# Nanobody substitutions against ribosomal protein uS8

The target was small ribosomal subunit protein uS8 from the Patescibacteria group.

Target sequence: MLITDPIGDFIVRLKNATDVRKGSISVPYSKLKFAVAMTLKKSGYVGEVSESGSGTNRMLVVGLVYSTEGLPKIQGVKRISKPGRRLYAKAREVFPVKYGKGLLVLSTPQGIVTDREARQNRLGGERLFTIW

Starting nanobody, numbered sequentially along the chain: QVQLAESGGGLVQPGGSLRLSCSASGGIGGIFAEGWYRQAPGKQRELVASILTFLSGMTNYADSVKGRFTISRDNVEKRVYLEMNNLKPEDTAVYYCNADTIRTEYWGQGTQVTVSS

Co-folded model of the target and the binder:
Amino acid sequence: MLITDPIGDFIVRLKNATDVRKGSISVPYSKLKFAVAMTLKKSGYVGEVSESGSGTNRMLVVGLVYSTEGLPKIQGVKRISKPGRRLYAKAREVFPVKYGKGLLVLSTPQGIVTDREARQNRLGGERLFTIW
Amino acid sequence: QVQLAESGGGLVQPGGSLRLSCSASGGIGGIFAEGWYRQAPGKQRELVASILTFLSGMTNYADSVKGRFTISRDNVEKRVYLEMNNLKPEDTAVYYCNADTIRTEYWGQGTQVTVSS
Repeated sequence: MLITDPIGDFIVRLKNATDVRKGSISVPYSKLKFAVAMTLKKSGYVGEVSESGSGTNRMLVVGLVYSTEGLPKIQGVKRISKPGRRLYAKAREVFPVKYGKGLLVLSTPQGIVTDREARQNRLGGERLFTIW
Repeated sequence: QVQLAESGGGLVQPGGSLRLSCSASGGIGGIFAEGWYRQAPGKQRELVASILTFLSGMTNYADSVKGRFTISRDNVEKRVYLEMNNLKPEDTAVYYCNADTIRTEYWGQGTQVTVSS
């Protein structure tokens, strides 16, 4: 079986971990996962982003966020673009997700950004996933 | 087709310094990270340093180079640099520039860095 969607795998692992109330997840490190995790941290969907291990056993560790009542911050994820089906938006087509209560993550010429960052910087790009 | 080009390698004495530079020919859309890897003879290629292209340029370093090497990016010239200070013989390797998009990664041809008396 081929691993064809690392972004999809990562965001599903985040959601599944919050469903069972884990404090964090640990996944094999990649620059892509790190970039996504930092984008989500800046937006408040995940907590501390750190690394453990070394060399080929290097792991990305992502803290998970819950309310004082124990409800996960991540309520849902949806993969938008996939290998073989890329879904793009022009800058003016990047709208708030769920009236601003969620976010869209995009790949743009200036890197991986949120829908708000894309609008502020007039960036269009490939829509990667939504999270709410 | 897109190519990355490294410069700044060479021969230097232990304790010396070098500055590597990397630029892209052609357009690479959707770069989210850039970095430097190295490969010594008979060893696997290893990460030296990386930097995210957006969101204030967050950096990551191999433990063996922390405090001695600094990665930076010139957003105007769209170049990435590696400042290497206090070089040691174990830093001897071919250094490769790398750029990542969500679909693929791009590599330069490499530049030799040799630390020897």

All structures and binding effects here were inferred by computation, not observed in experiments.

## Across the nanobody's CDRs

G30A/L52I/L55I was expected to weaken binding relative to the starting design. It added a methyl group in CDR1 and swapped CDR2 leucines for their β-branched isomer. Neither design had a reliable binding pose, so contacts could not explain the difference, and the start remained the current lead.

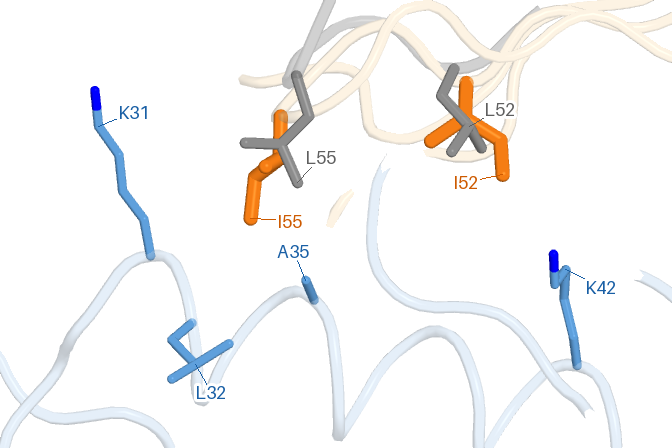
L52I and L55I near target K31, L32 and A35, with the old binder laid onto the new pose (old side chains gray, new ones orange, target residues blue). The close-ups each come from a single predicted structure, whose polar contacts are dashed; only those that persist from model to model count as bonds in the text.

The predicted outcome of G29F/I102V/R103Y was a less stable complex. CDR1 gained an aromatic ring, while CDR3 lost a methylene group and a positive charge. No clear pose emerged, and the variant was dropped.

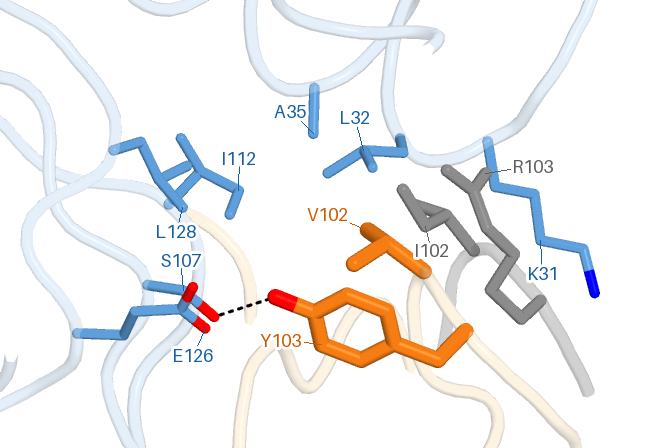
I102V and R103Y near target L32, E126 and L128, with the old binder laid onto the new pose.

G30E/L55V gave a looser predicted binder. An acid in CDR1 and a shorter hydrophobe in CDR2 left the docking just as unresolved, and neither was kept.

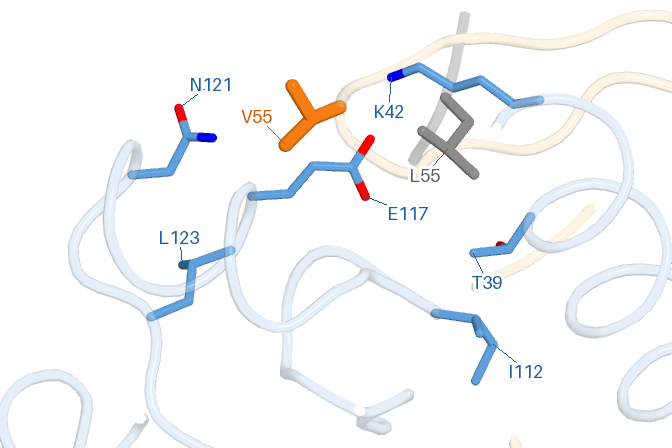
L55V with target T39, K42 and I112.

T53F/R103Y was expected to leave binding about as it was. Aromatic rings at these CDR2 and CDR3 positions were not enough to define an interface, so the start stayed in place.

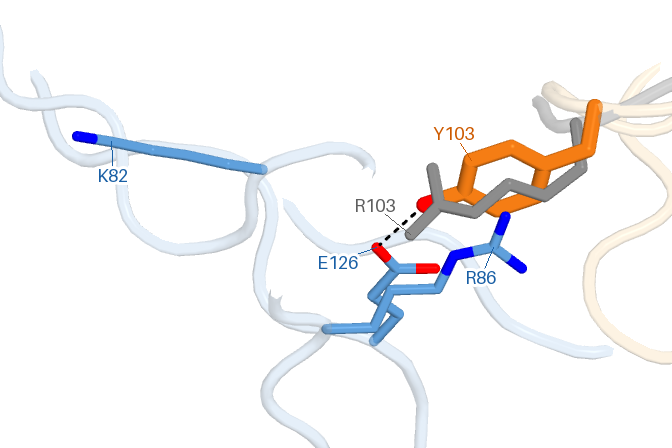
R103Y with target K82, R86 and E126.

## CDR2 and CDR3

For L52N/D100R, the computed outcome was a destabilized complex. It made a CDR2 hydrophobe polar and reversed a CDR3 charge. With no trustworthy pose to explain the loss, it was set aside.

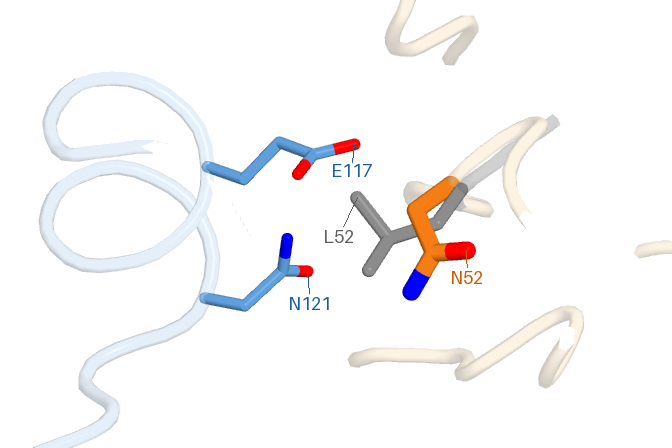
L52N near target E117 and N121, with the old binder laid onto the new pose.

F54P/I102Y also yielded a looser binder in the modelling. Proline restricts the CDR2 backbone and tyrosine adds bulk to CDR3, but the placement was too uncertain to blame either. Both were discarded.

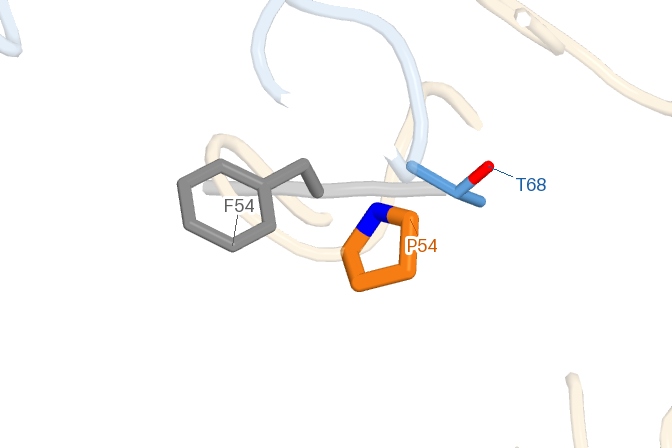
F54P near target T68, with the old binder laid onto the new pose.

S50D/L55S was expected to weaken binding. This more polar CDR2 still found no convincing position on the target, leaving the start as the current lead.

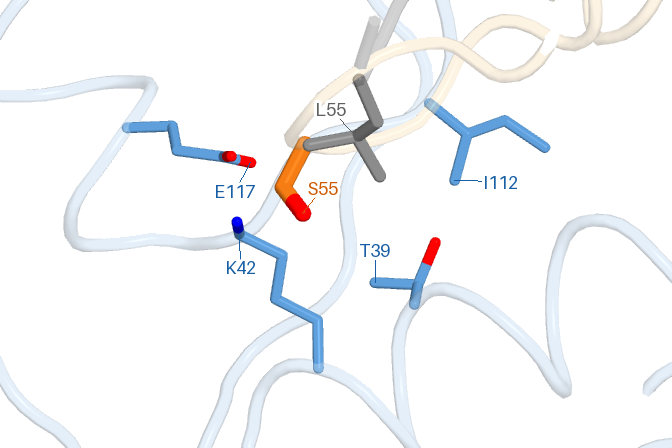
L55S with target T39, K42 and I112.

The predicted outcome of L52Y/I102V/R103Y was a more stable complex, and it became the current lead. A defined interface now appeared. In CDR2, Y52 lay against the target's helical K31, F34 and A35 and hydrogen-bonded to target Y29. In CDR3, V102 grazed target I7, L32, S107 and L128, while Y103 rested against target R86 and E126, hydrogen-bonding to the latter.

Tyrosine offers both a flat packing face and a hydroxyl, which plausibly suited these partly polar surfaces. The same CDR3 pair had produced no clear pose alongside G29F. That suggested Y52 mattered, although F29 could also have interfered there.

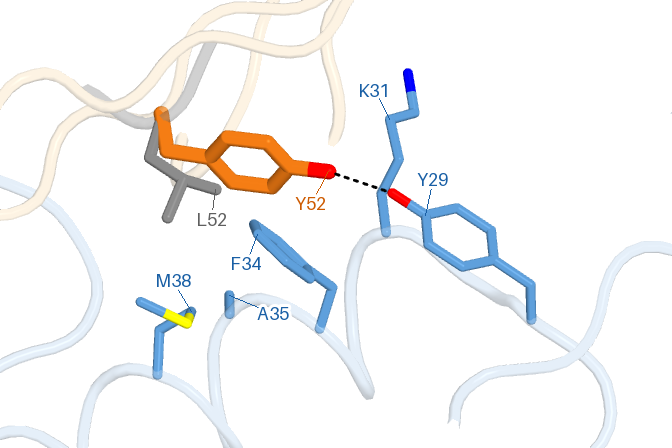
L52Y with target Y29, K31, F34 and A35.

T53F/F54M gave a tighter predicted binder and was carried forward. In CDR2, T53 had hydrogen-bonded to the backbone of target Q110, and F54 had packed against target A35 and M38. Their replacements made only light contact, F53 with target Q110, G111 and I112, and M54 with I112. These local losses did not explain the gain. Binder V102 did settle against target L32, so the nanobody may have seated better overall.

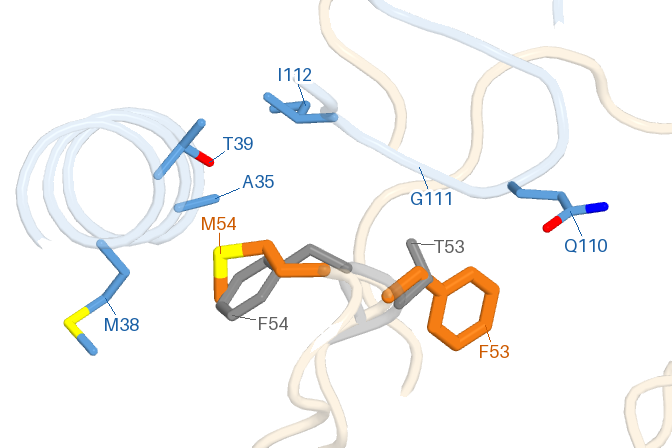
T53F and F54M with target A35, M38, Q110 and I112.

## Position 103 and the other loop contacts

F53W/Y103F was expected to weaken binding sharply, and was rejected. The model no longer placed the nanobody reliably. Y103 had lain against target P83, R86 and E126, and phenylalanine lacks the hydroxyl for its hydrogen bond to E126. The larger W53 might also have crowded the target's Q110–I112 stretch, which F53 had only brushed.

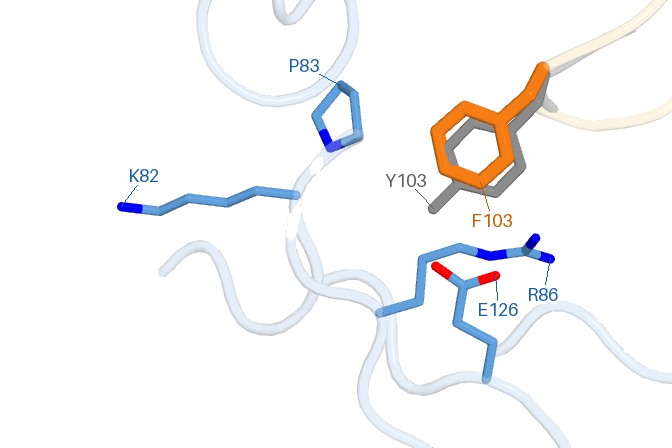
Y103F with target P83, R86 and E126.

The computed outcome of F32W/M54L/Y103I was a far less stable complex, so the current lead stood. CDR1's F32 had nestled among target K31, L32, A35 and I112, where tryptophan may have been too large. Isoleucine at 103 removed both the ring and the hydrogen-bond donor, while M54 had little contact to lose. The pose dissolved, with no single cause identifiable.

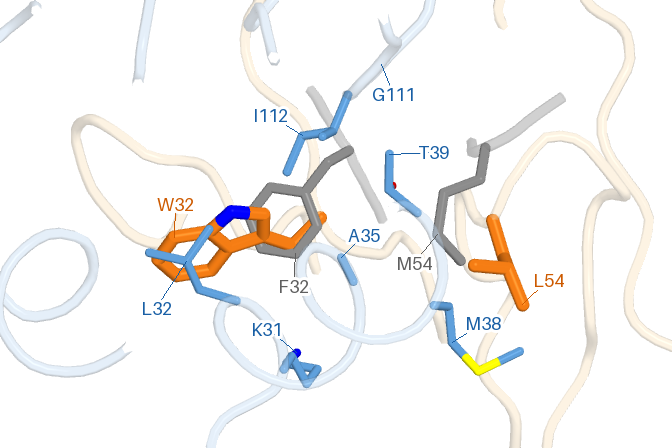
F32W and M54L near target K31, L32, A35 and I112, with the variant laid onto the earlier design's pose.

D100E/Y103W yielded a tighter binder by prediction and became the current lead. In CDR3, E100 kept aspartate's salt bridge to target K31 and, being longer, also packed against that lysine. W103 preserved the contacts with target P83, R86 and E126, including the hydrogen bond, and extended to S81 and K82. An indole can donate a hydrogen bond while covering more surface, which probably suited this patch.

Elsewhere, binder L47 and S50 came against target K31, and binder Q44 met target T56. The credit could not be divided between the substitutions.

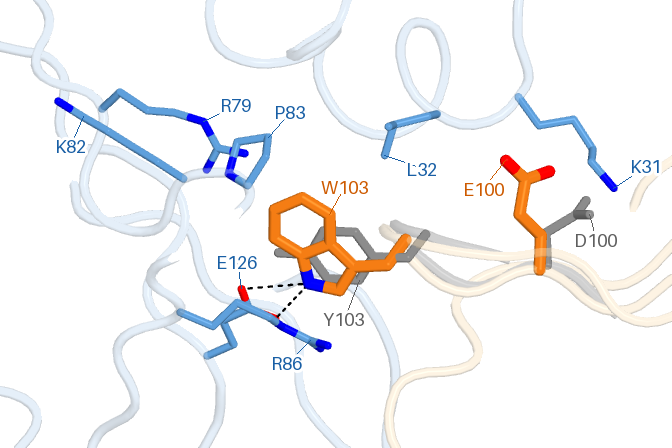
D100E and Y103W with target K31, K82, P83, R86 and E126.

## CDR2 and CDR1 around the target's K31 helix and Q110 loop

S50Y/Y52R was expected to weaken binding greatly and was not kept. Both CDR2 positions had touched target K31, with Y52 also covering F34 and A35. The variant had no dependable pose. Arginine would have removed the ring and put a positive charge beside the lysine, a plausible cause, although the added bulk at 50 was not tested separately.

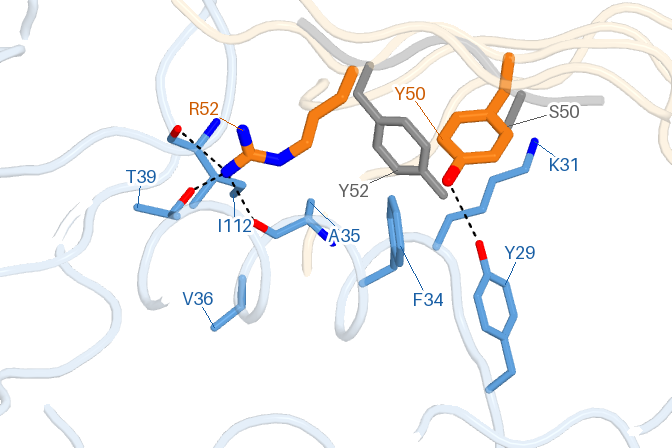
S50Y and Y52R with target Y29, K31, F34 and A35.

The predicted outcome of G30E/L55Y was a strongly destabilized complex, and the current lead was retained. Binder G30 had skimmed target S107, T108 and P109, and binder L55 had lightly touched target A35, M38 and T39. The docking became unresolved, perhaps because one or both sites had no room for a larger side chain.

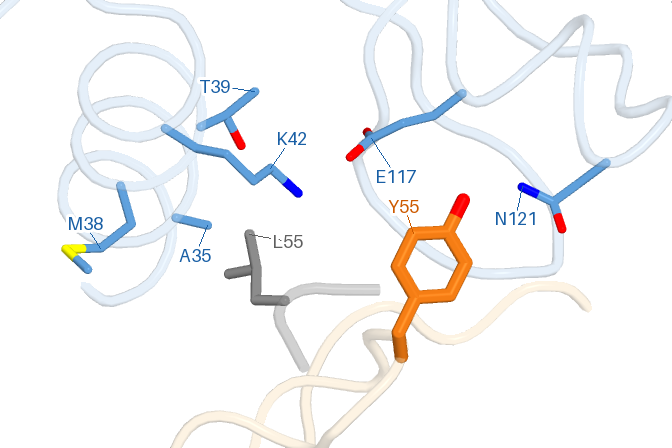
L55Y near target A35, M38 and T39, with the variant laid onto the earlier design's pose.

G29F/S56G/W103Y gave a much looser predicted binder with no clear pose, and was dropped. Binder G29 and S56 had no consistent target contacts, while W103 had spanned target S81–P83, R86 and E126. Tyrosine at 103 had supported an interface earlier, so reverting to it seemed an incomplete explanation. Removing one glycine and adding another may have altered the shapes of CDR1 and CDR2.

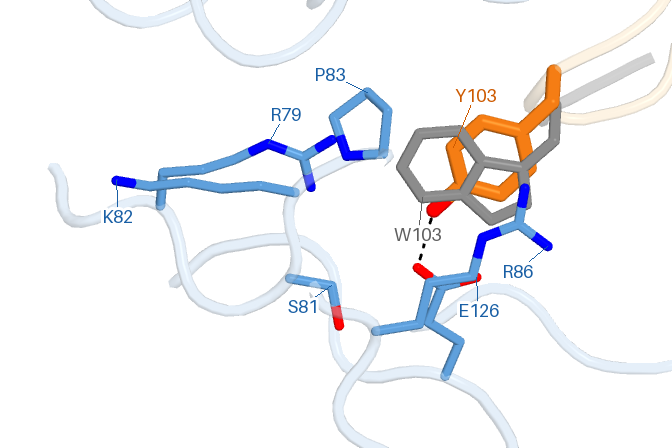
W103Y with target S81, K82, P83, R86 and E126.

F32N/F53I was expected to weaken binding severely, and it too was rejected. Binder F32 had packed against target K31, L32, A35, G111 and I112, whereas F53 had remained peripheral. The interface could no longer be modelled reliably. A small polar amide would fill F32's largely hydrophobic site poorly, making it the likelier culprit, though I53 may have contributed.

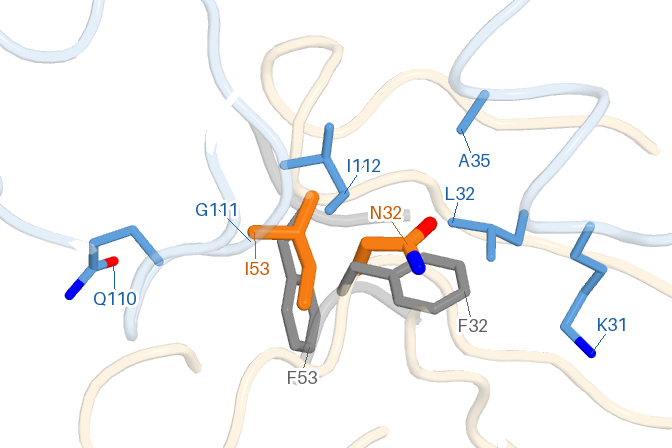
F32N and F53I with target K31, L32, A35 and I112.

For S50Y/M54G, the computed outcome was a more stable complex, and it took over as the current lead. Y50 kept serine's contact with target K31 and added a hydrogen bond to target Y29. M54 had by then been packing against target Q110, G111 and V113. G54 instead formed a backbone-to-backbone hydrogen bond with Q110, perhaps because glycine let CDR2 bend closer.

The predicted gain came despite lost contacts from binder Q44, L47 and M58 to target T56, K31 and M38, respectively. Y50 being accommodated here also pointed toward R52 as the problem in S50Y/Y52R.

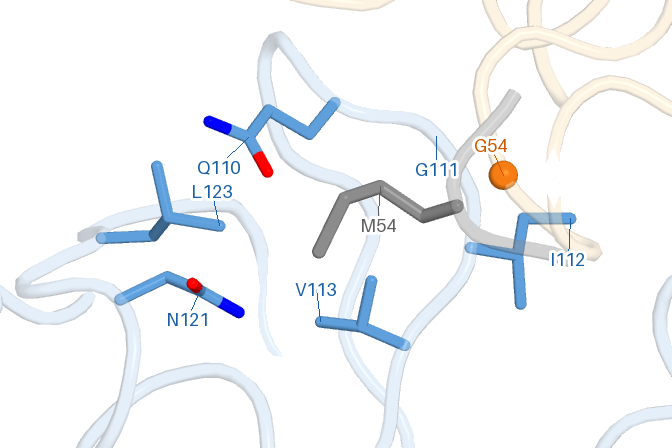
M54G with target Q110, G111, I112 and V113.

G29D/L55M yielded a looser binder in the prediction and was not adopted. Binder G29 had been grazing target T108 and P109, but D29 made no lasting contact. M55 kept leucine's packing against target A35 and M38 and lost F34. Branched leucine may have fitted this helix face better, although the aspartate could also account for the loss.

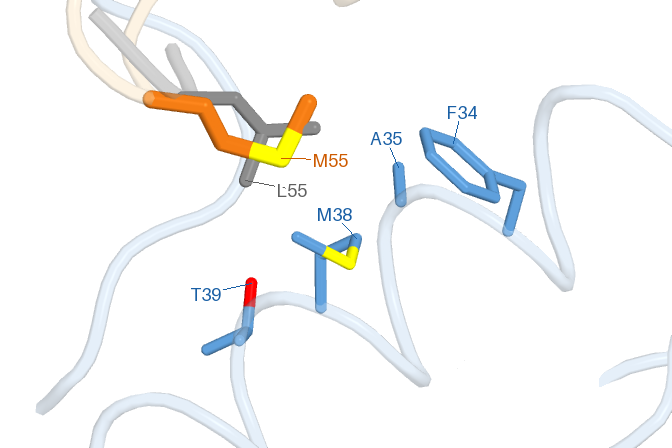
L55M with target F34, A35, M38 and T39.

## What the target wants from a binder

The best design carried S50Y/L52Y/T53F/M54G/D100E/I102V/R103W, with position 54 having begun as phenylalanine. It had a confidently modelled interface and was predicted to bind far better than the start.

Final nanobody: QVQLAESGGGLVQPGGSLRLSCSASGGIGGIFAEGWYRQAPGKQRELVAYIYFGLSGMTNYADSVKGRFTISRDNVEKRVYLEMNNLKPEDTAVYYCNAETVWTEYWGQGTQVTVSS

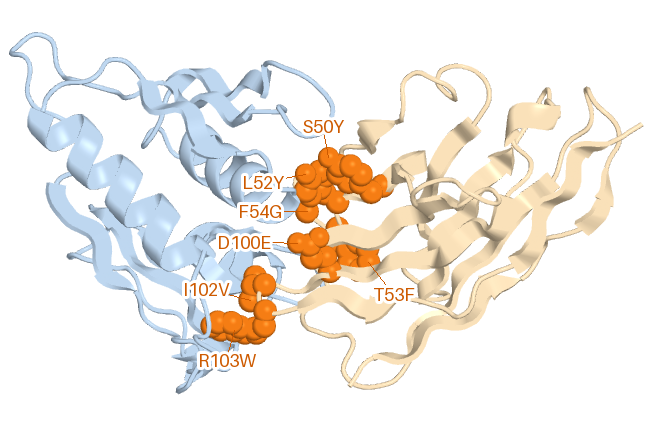
The whole final complex, with the target pale blue, the binder pale orange and side chains that differ from the start shown as orange spheres.

The predictions favored surrounding target K31 with aromatic rings and an acid. Binder F32, Y50 and Y52 packed against it, E100 supplied the salt bridge, and framework Y37 added a hydrogen bond. Y50 and Y52 also hydrogen-bonded to target Y29.

The neighboring nonpolar surface suited moderately sized hydrophobes: binder F32 against target L32, A35 and I112, binder L55 and M58 at target F34, and binder V102 against target I7, L32 and L128. At binder position 103, the models favored a broad ring able to donate a hydrogen bond to target E126. At 54, they favored glycine, with its backbone bonded to target Q110.

Substitutions to avoid, on these predictions, included a positive charge at binder position 52, a ring larger than phenylalanine or a small polar group at 32, a purely hydrophobic side chain at 103, and replacements for G29, G30 or L55. Each was tested only alongside other substitutions, so these cautions remain inferences.